Biochemist: The target is a DUF7716 domain-containing protein from Sorangium, possibly just one domain of it: MGTPLLKEVLQNWQKYEPDDDIYVPSGTIVTLDTPVTILPFDRHRPRRFEDLEYILSFEQVRDAIVGLEAQLRRETSAEERLAAVLHYARYDAFIDPQHVSVGRLRE

The starting binder is a nanobody: QVQLQESGGGLVQPGGSLRLSCAASGSIASYRLLGWYRQPPGKQREWVATIFRSGKIYYADSVKGRFAISRDNAKNTVYLQMNDLKPEDTAVYYCNAFGRRSDSWGQGTQVTVSS

The two are predicted to dock like this:
């Protein structure tokens, strides 16, 4: 019944509705232990509201993970998925596979 | 931010068909949703159809079964096929591309359905 952790969401991303949005607590460093709030898409909902901040939708999660796995030709770890997803959320672009093991967004 | 340009509007008899096109100046593949809205004479703009990047499609009840939205990412174009047109479908039709960094609208194309 609680708020799922980002690790659980990234490990099980295929079970979620692709058009649903993922929110995290505002002003936090996003990690695999970050609790997430999943909401249906709402065009009028602001990116930040009620101490939550939008990071991406599940179809974007899918694009980031599937894109990385296609380049690597293997399944990815939760840590690699986090790196890919955060990069996608920040730059709206796929992560360079050479940077996936660093575990942080490119500045 | 893409520029959007609608075309394909015109005058048509009730029961007729039209196909609207919305050409984008750049890639539409990353936009979360693409859609069509319309503004009937003297009325507020109203939603018609949406296609999500995921592929899910939604229609307003008034057009369901008669209209079909589609997209061609290679041509950066969104379409609205309008069949069995009725006088109530008379409006200026607008294309919309909504994404993380933009909410882009076209200038509109007039559709007139008259007996």
């Amino acid at each position: 019944m609680g708020t799922p952790l980002l690790k659980e969401v990234l490990q099980n991303w295929q079970k979620y509705e692709p058009d649903d949005d993922i929110y995290v607590p505002s002003g936090t460093i996003v990690t695999l232990d970050t609790p997430v709030t999943i909401l249906p898409f709402d065009r009028h909902r602001p990116r930040r509201f009620e101490d939550l901040e939008y990071i991406l939708s599940f179809e974007q999660v899918r694009d980031a993970i599937v894109g990385l796995e296609a380049q690597l030709r293997r399944e990815t770890s939760a840590e690699e998925r986090l790196a890919a997803v955060l990069h996608y959320a920040r730059y709206d672009a796929f992560i360079d596979p050479q940077h996936v093991s660093v575990g942080r967004l490119r500045e | 931010q893409v520029q959007l340009q609608e075309s394909g509007g015109g005058l048509v008899q009730p029961g007729g068909s039209l196909r609207l096109s919305c050409a984008a100046s750049g890639s539409i593949a990353s936009y979360r949703l693409l859609g069509w809205y319309r503004q009937p004479p003297g009325k507020q703009r109203e939603w018609v159809a949406t296609i999500f990047r995921s592929g899910k499609i939604y229609y307003a009840d008034s057009v369901k079964g008669r209209f079909a939205i589609s997209r061609d990412n290679a041509k950066n174009t969104v379409y609205l096929q309008m069949n069995d047109l009725k006088p109530e479908d008379t409006a200026v039709y607008y294309c919309n591309a909504f994404g993380r960094r933009s909410d882009s609208w076209g200038q509109g194309t007039q559709v007139t359905v008259s007996s």

Where is the site?

Structural biologist: With each chain numbered sequentially, it spans the target's helical residues E59, Q60, D63 and Y88 to R90, strand residues D21 and Y54 to S57, and loop residues D19, F41, R43, R47, D92 and F94. Every structure and binding outcome we discuss is computed, not measured. The starting nanobody has no reliable pose.

Biochemist: What does L33→I do in the binder's CDR1?

Structural biologist: It comes out behind in the prediction. Neither version docks convincingly, so contacts cannot explain why. We keep leucine.

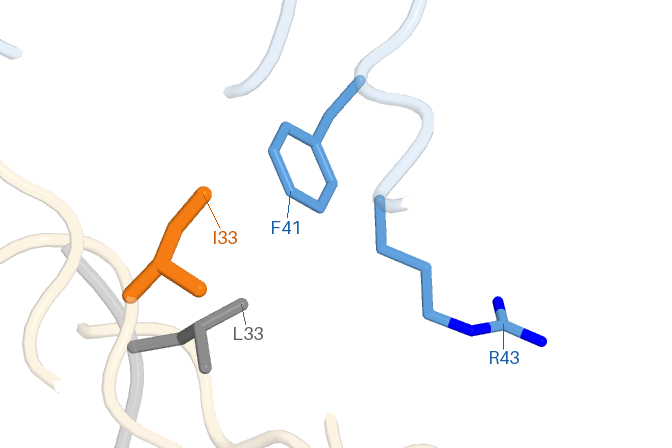
L33→I near target F41 and R43, with the old side chain gray, the new one orange and target residues blue. In every panel, a dashed line is a polar contact in that particular model; the discussion ignores those that don't recur across predictions.

Biochemist: And F52→L, in CDR2?

Structural biologist: That is predicted to strengthen binding, and it becomes the baseline. A credible pose emerges, with leucine resting against target D19 and F41. The smaller hydrophobic side chain may fit where a rigid ring does not, though there is no trustworthy earlier pose for comparison.

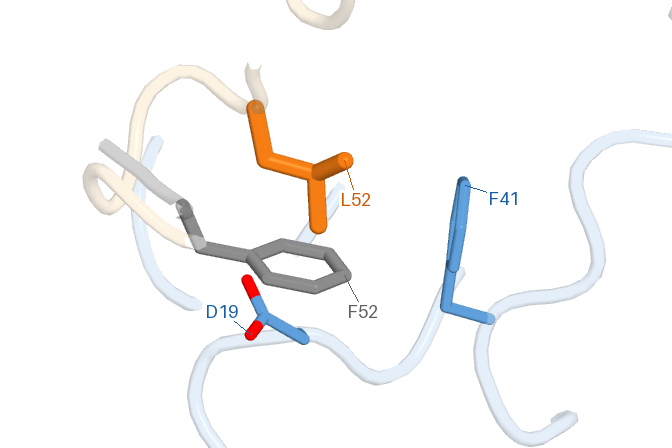
F52→L with target D19 and F41.

Biochemist: What about R32→N/G99→Y, in CDR1 and CDR3?

Structural biologist: This mutant falls far behind in the prediction and loses its defined pose. In the baseline, binder R32 forms salt bridges with target D19 and D21, hydrogen-bonds to D19's backbone and lies against Y54, S57 and Q60. The binder's G99 backbone bonds to target R47. Asparagine lacks the charge and tyrosine adds bulk, but their effects cannot be separated here.

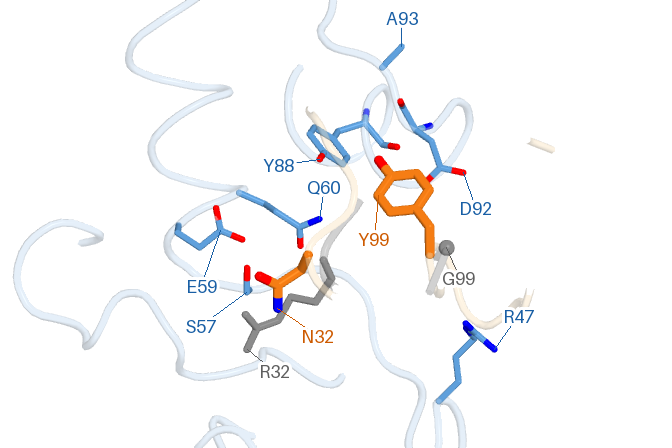
R32→N/G99→Y overlaid on the earlier pose, with target residues including R47, Q60 and D92.

Biochemist: How does S30→K fare in CDR1?

Structural biologist: It is predicted to weaken binding. Serine sits against target Y88, bonds to D92's backbone, and uses its own backbone to bond to Q60 and Y88. Lysine only grazes Y88 and D92, while binder R32 trades target Y54 for F41. A long, charged side chain apparently settles poorly here, even with an aspartate nearby.

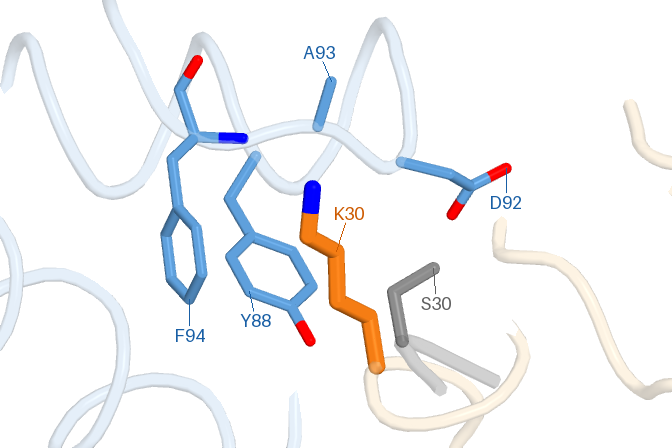
S30→K with target Y88, D92, A93 and F94.

Biochemist: What happens with G99→R?

Structural biologist: Predicted binding weakens greatly. The backbone hydrogen bond to target R47 disappears along with any reliable pose. Changing this glycine is therefore costly by itself, perhaps because the loop has little room for a side chain.

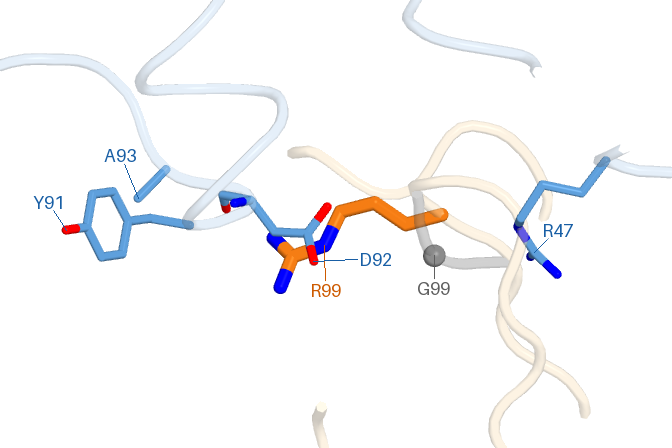
G99→R overlaid on the earlier pose, with target R47, Y91, D92 and A93.

Biochemist: And its CDR3 neighbor, R100→K?

Structural biologist: The mutant comes out behind in the prediction, with its docking uncertain. Arginine forms a salt bridge with target E53, bonds to Y54's backbone and touches A89, though it lies near the like-charged R48. Its own backbone bonds to target R47 and D92. Lysine keeps the charge, so charge alone seems insufficient to hold this arrangement.

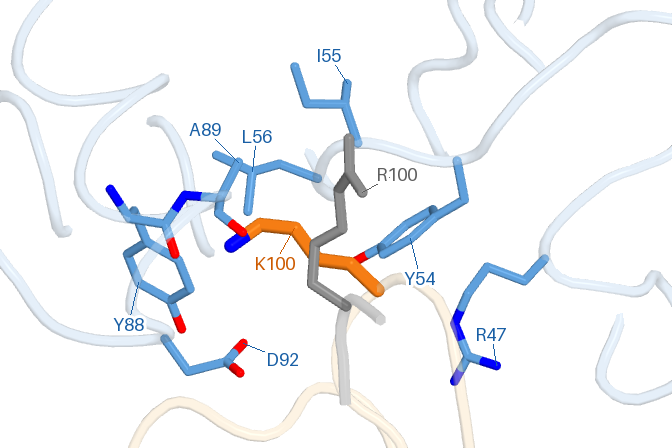
R100→K overlaid on the earlier pose, with target residues including R47, Y54, A89 and D92.

Biochemist: What does F98→I do, also in CDR3?

Structural biologist: It is predicted to weaken binding, and no dependable pose remains. Phenylalanine lies against target R47 and Y54. A flat ring can cover arginine and tyrosine side chains in a way that branched isoleucine probably cannot.

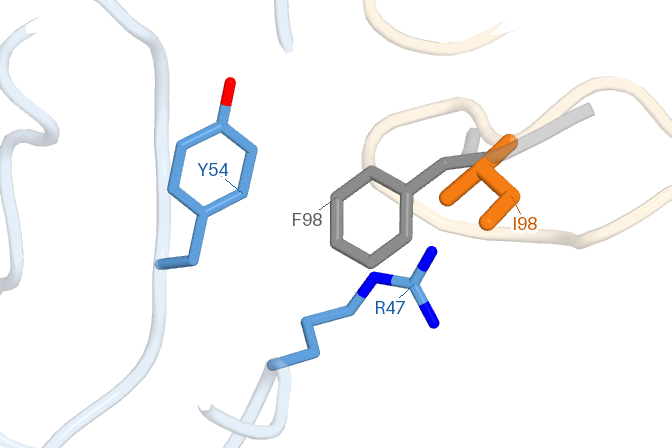
F98→I with target R47 and Y54.

Biochemist: How about G99→P?

Structural biologist: It lands far behind in the prediction, without a credible pose or the bond to target R47. Since tyrosine, arginine and proline all accompany large setbacks, I infer that this position needs glycine's small size or backbone freedom.

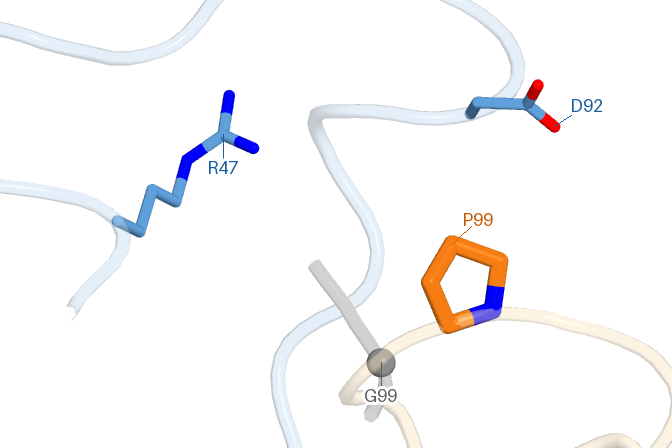
G99→P with target R47 and D92.

Biochemist: What comes of S30→I?

Structural biologist: It is predicted to strengthen binding greatly, and joins F52→L in the baseline. Isoleucine keeps the backbone bonds to target Q60 and Y88. It gives up serine's bond to D92, but now nestles against Y88, D92 and F94. Target Y54 also swaps contact with binder R32 for binder R100. This aromatic patch seems to suit a compact hydrophobic side chain better than serine or lysine.

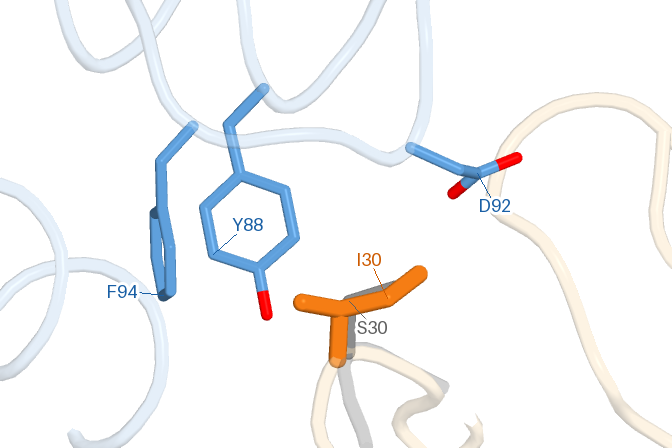
S30→I with target Y88, D92 and F94.

Biochemist: And Y58→E/R100→A, in CDR2 and CDR3?

Structural biologist: The pair comes out ahead in the prediction, and both are carried forward. Binder position 58 exchanges packing on target F41 for a salt bridge with R43. Alanine at 100 loses the contacts with target E53, Y54 and I55, but still touches A89 and keeps its backbone bonds to R47 and D92. Elsewhere, binder R32 regains target Y54, binder R101's backbone bonds to target D92, and binder R53 leaves target Q60. The new charge pair and the trimmed loop could each help, so neither gets sole credit.

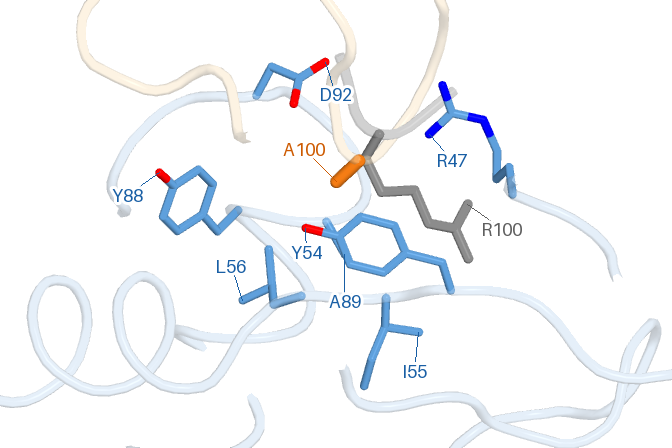
R100→A with target residues including R47, Y54, A89 and D92.

Biochemist: What about F98→L?

Structural biologist: Binding is predicted to weaken. Leucine makes no lasting contact where the ring met target R47 and Y54, and binder R101 ends up near the target's like-charged R47 and R48. CDR1 shifts too: I30 loses its bond to target Q60, and R32 loses target Y54 and E59 while gaining F41. As with isoleucine, hydrophobicity alone seems not to replace the ring.

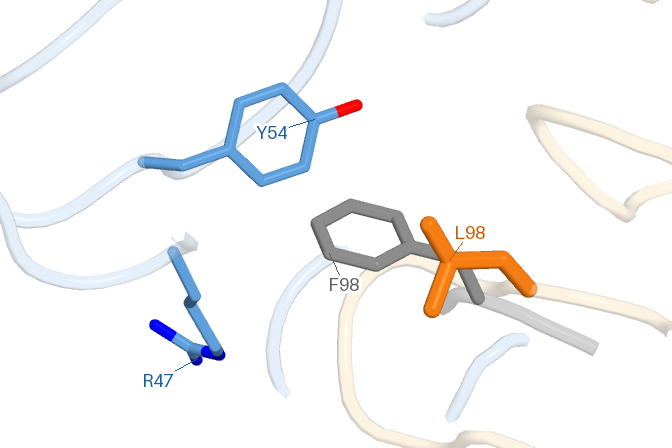
F98→L with target R47 and Y54.

Biochemist: How does R101→I do in CDR3?

Structural biologist: It comes out about level in the prediction, so the baseline stays. Both side chains lean on target R90, and both backbones bond to target D92. Binder S102 gains hydrogen bonds to that D92, while binder D103 loses its salt bridge with target R47. The charge at 101 looks dispensable.

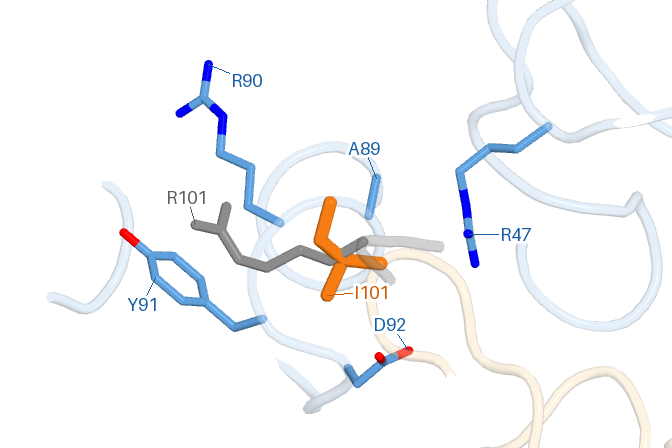
R101→I with target R47 and A89 to D92.

Biochemist: And Y31→R/R101→G, in CDR1 and CDR3?

Structural biologist: Together they are predicted to weaken binding sharply. Binder Y31 only brushes target Q60 and D92, whereas arginine forms a salt bridge with D92. Glycine at 101 loses target R90, and its backbone bond moves from D92 to R47. Despite some new contacts elsewhere, binder R32 loses its salt bridges with target D19 and E59, and binder I30 its bond to target Q60. Either mutation could be responsible; one new salt bridge does not guarantee a better interface.

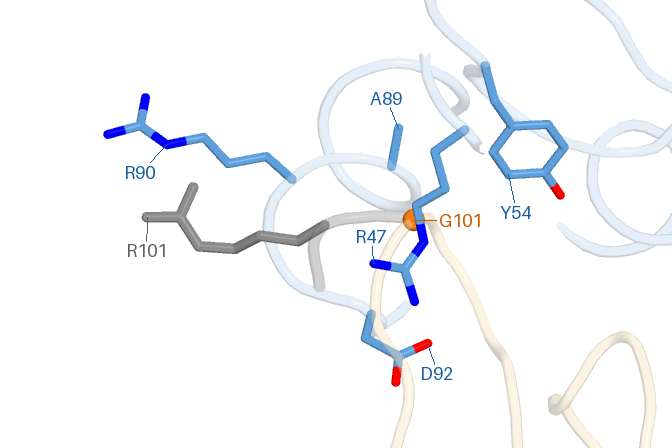
R101→G with target R47, Y54, A89, R90 and D92.

Biochemist: What does L33→M do?

Structural biologist: Predicted binding is essentially unchanged, and leucine stays. Methionine touches target F41 just as leucine does. Both are hydrophobic and, unlike isoleucine, unbranched next to the backbone, which may matter here.

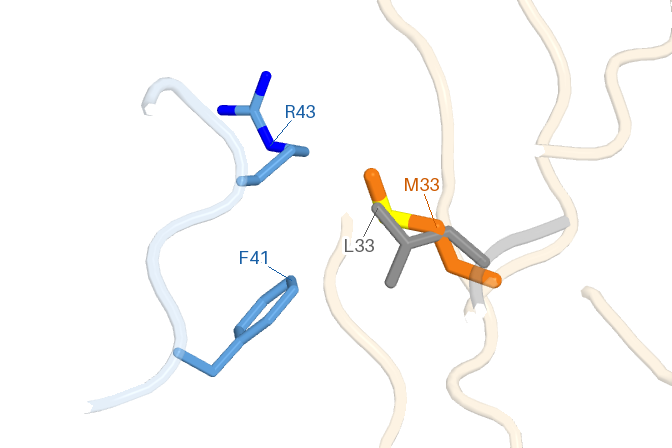
L33→M with target F41 and R43.

Biochemist: And F98→Y?

Structural biologist: It roughly ties with the baseline in the prediction, so we keep phenylalanine. Tyrosine still lies against target R47, though no longer Y54. Alongside the isoleucine and leucine results, that suggests an aromatic ring on R47 is the important feature.

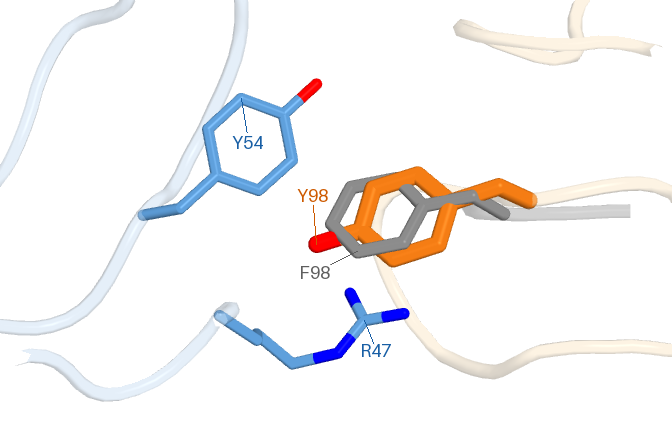
F98→Y with target R47 and Y54.

Biochemist: What happens with I30→S/A100→R?

Structural biologist: This double reversion comes out far behind in the prediction. Serine holds no stable contact, giving up the packing on target Y88, D92 and F94 and the backbone bonds. Arginine touches target A89 but lacks alanine's backbone bonds to R47 and D92. Binder R32, R53 and R101 also lose contacts with target Y54, Y88 and R90, respectively. That fits the earlier gain from I30, though the two mutations are not separated here.

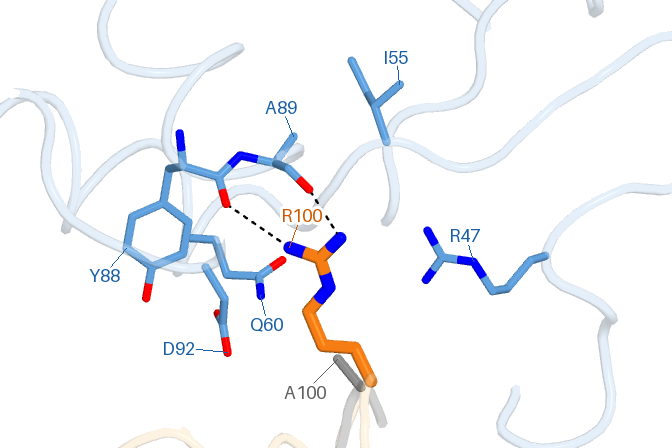
A100→R, with the old binder overlaid on the new pose and target residues including R47, A89 and D92.

Biochemist: Which design is best overall?

Structural biologist: S30→I/F52→L/Y58→E/R100→A, which has a confidently modelled interface and comes out far ahead of the start in the prediction: QVQLQESGGGLVQPGGSLRLSCAASGSIAIYRLLGWYRQPPGKQREWVATILRSGKIEYADSVKGRFAISRDNAKNTVYLQMNDLKPEDTAVYYCNAFGARSDSWGQGTQVTVSS

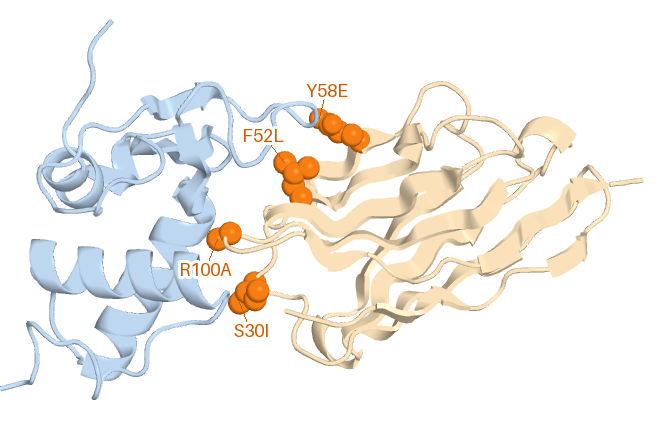
The final complex, with the target pale blue, the binder pale orange and side chains that differ from the start as orange spheres.

Biochemist: So what does this target want from a binder?

Structural biologist: The predictions favor a compact hydrophobic residue at binder position 30, against target Y88 and F94. Around target F41, they favor leucine at 52 and leucine or methionine at 33.

The modelled charges are complementary. Binder R32 pairs with target D19, D21 and E59, binder R53 with target E59 and D63, binder E58 with target R43, and binder D103 with target R47. None of these pairs is isolated by a single mutation.

In CDR3, the predictions favor an aromatic ring at 98, glycine at 99, and a backbone that bonds to target R47 and D92. Alanine serves at 100 alongside E58, and 101 accepts arginine or isoleucine. They disfavor lysine at 30 or 100, isoleucine at 33, aliphatic replacements at 98, and bulk or proline at 99.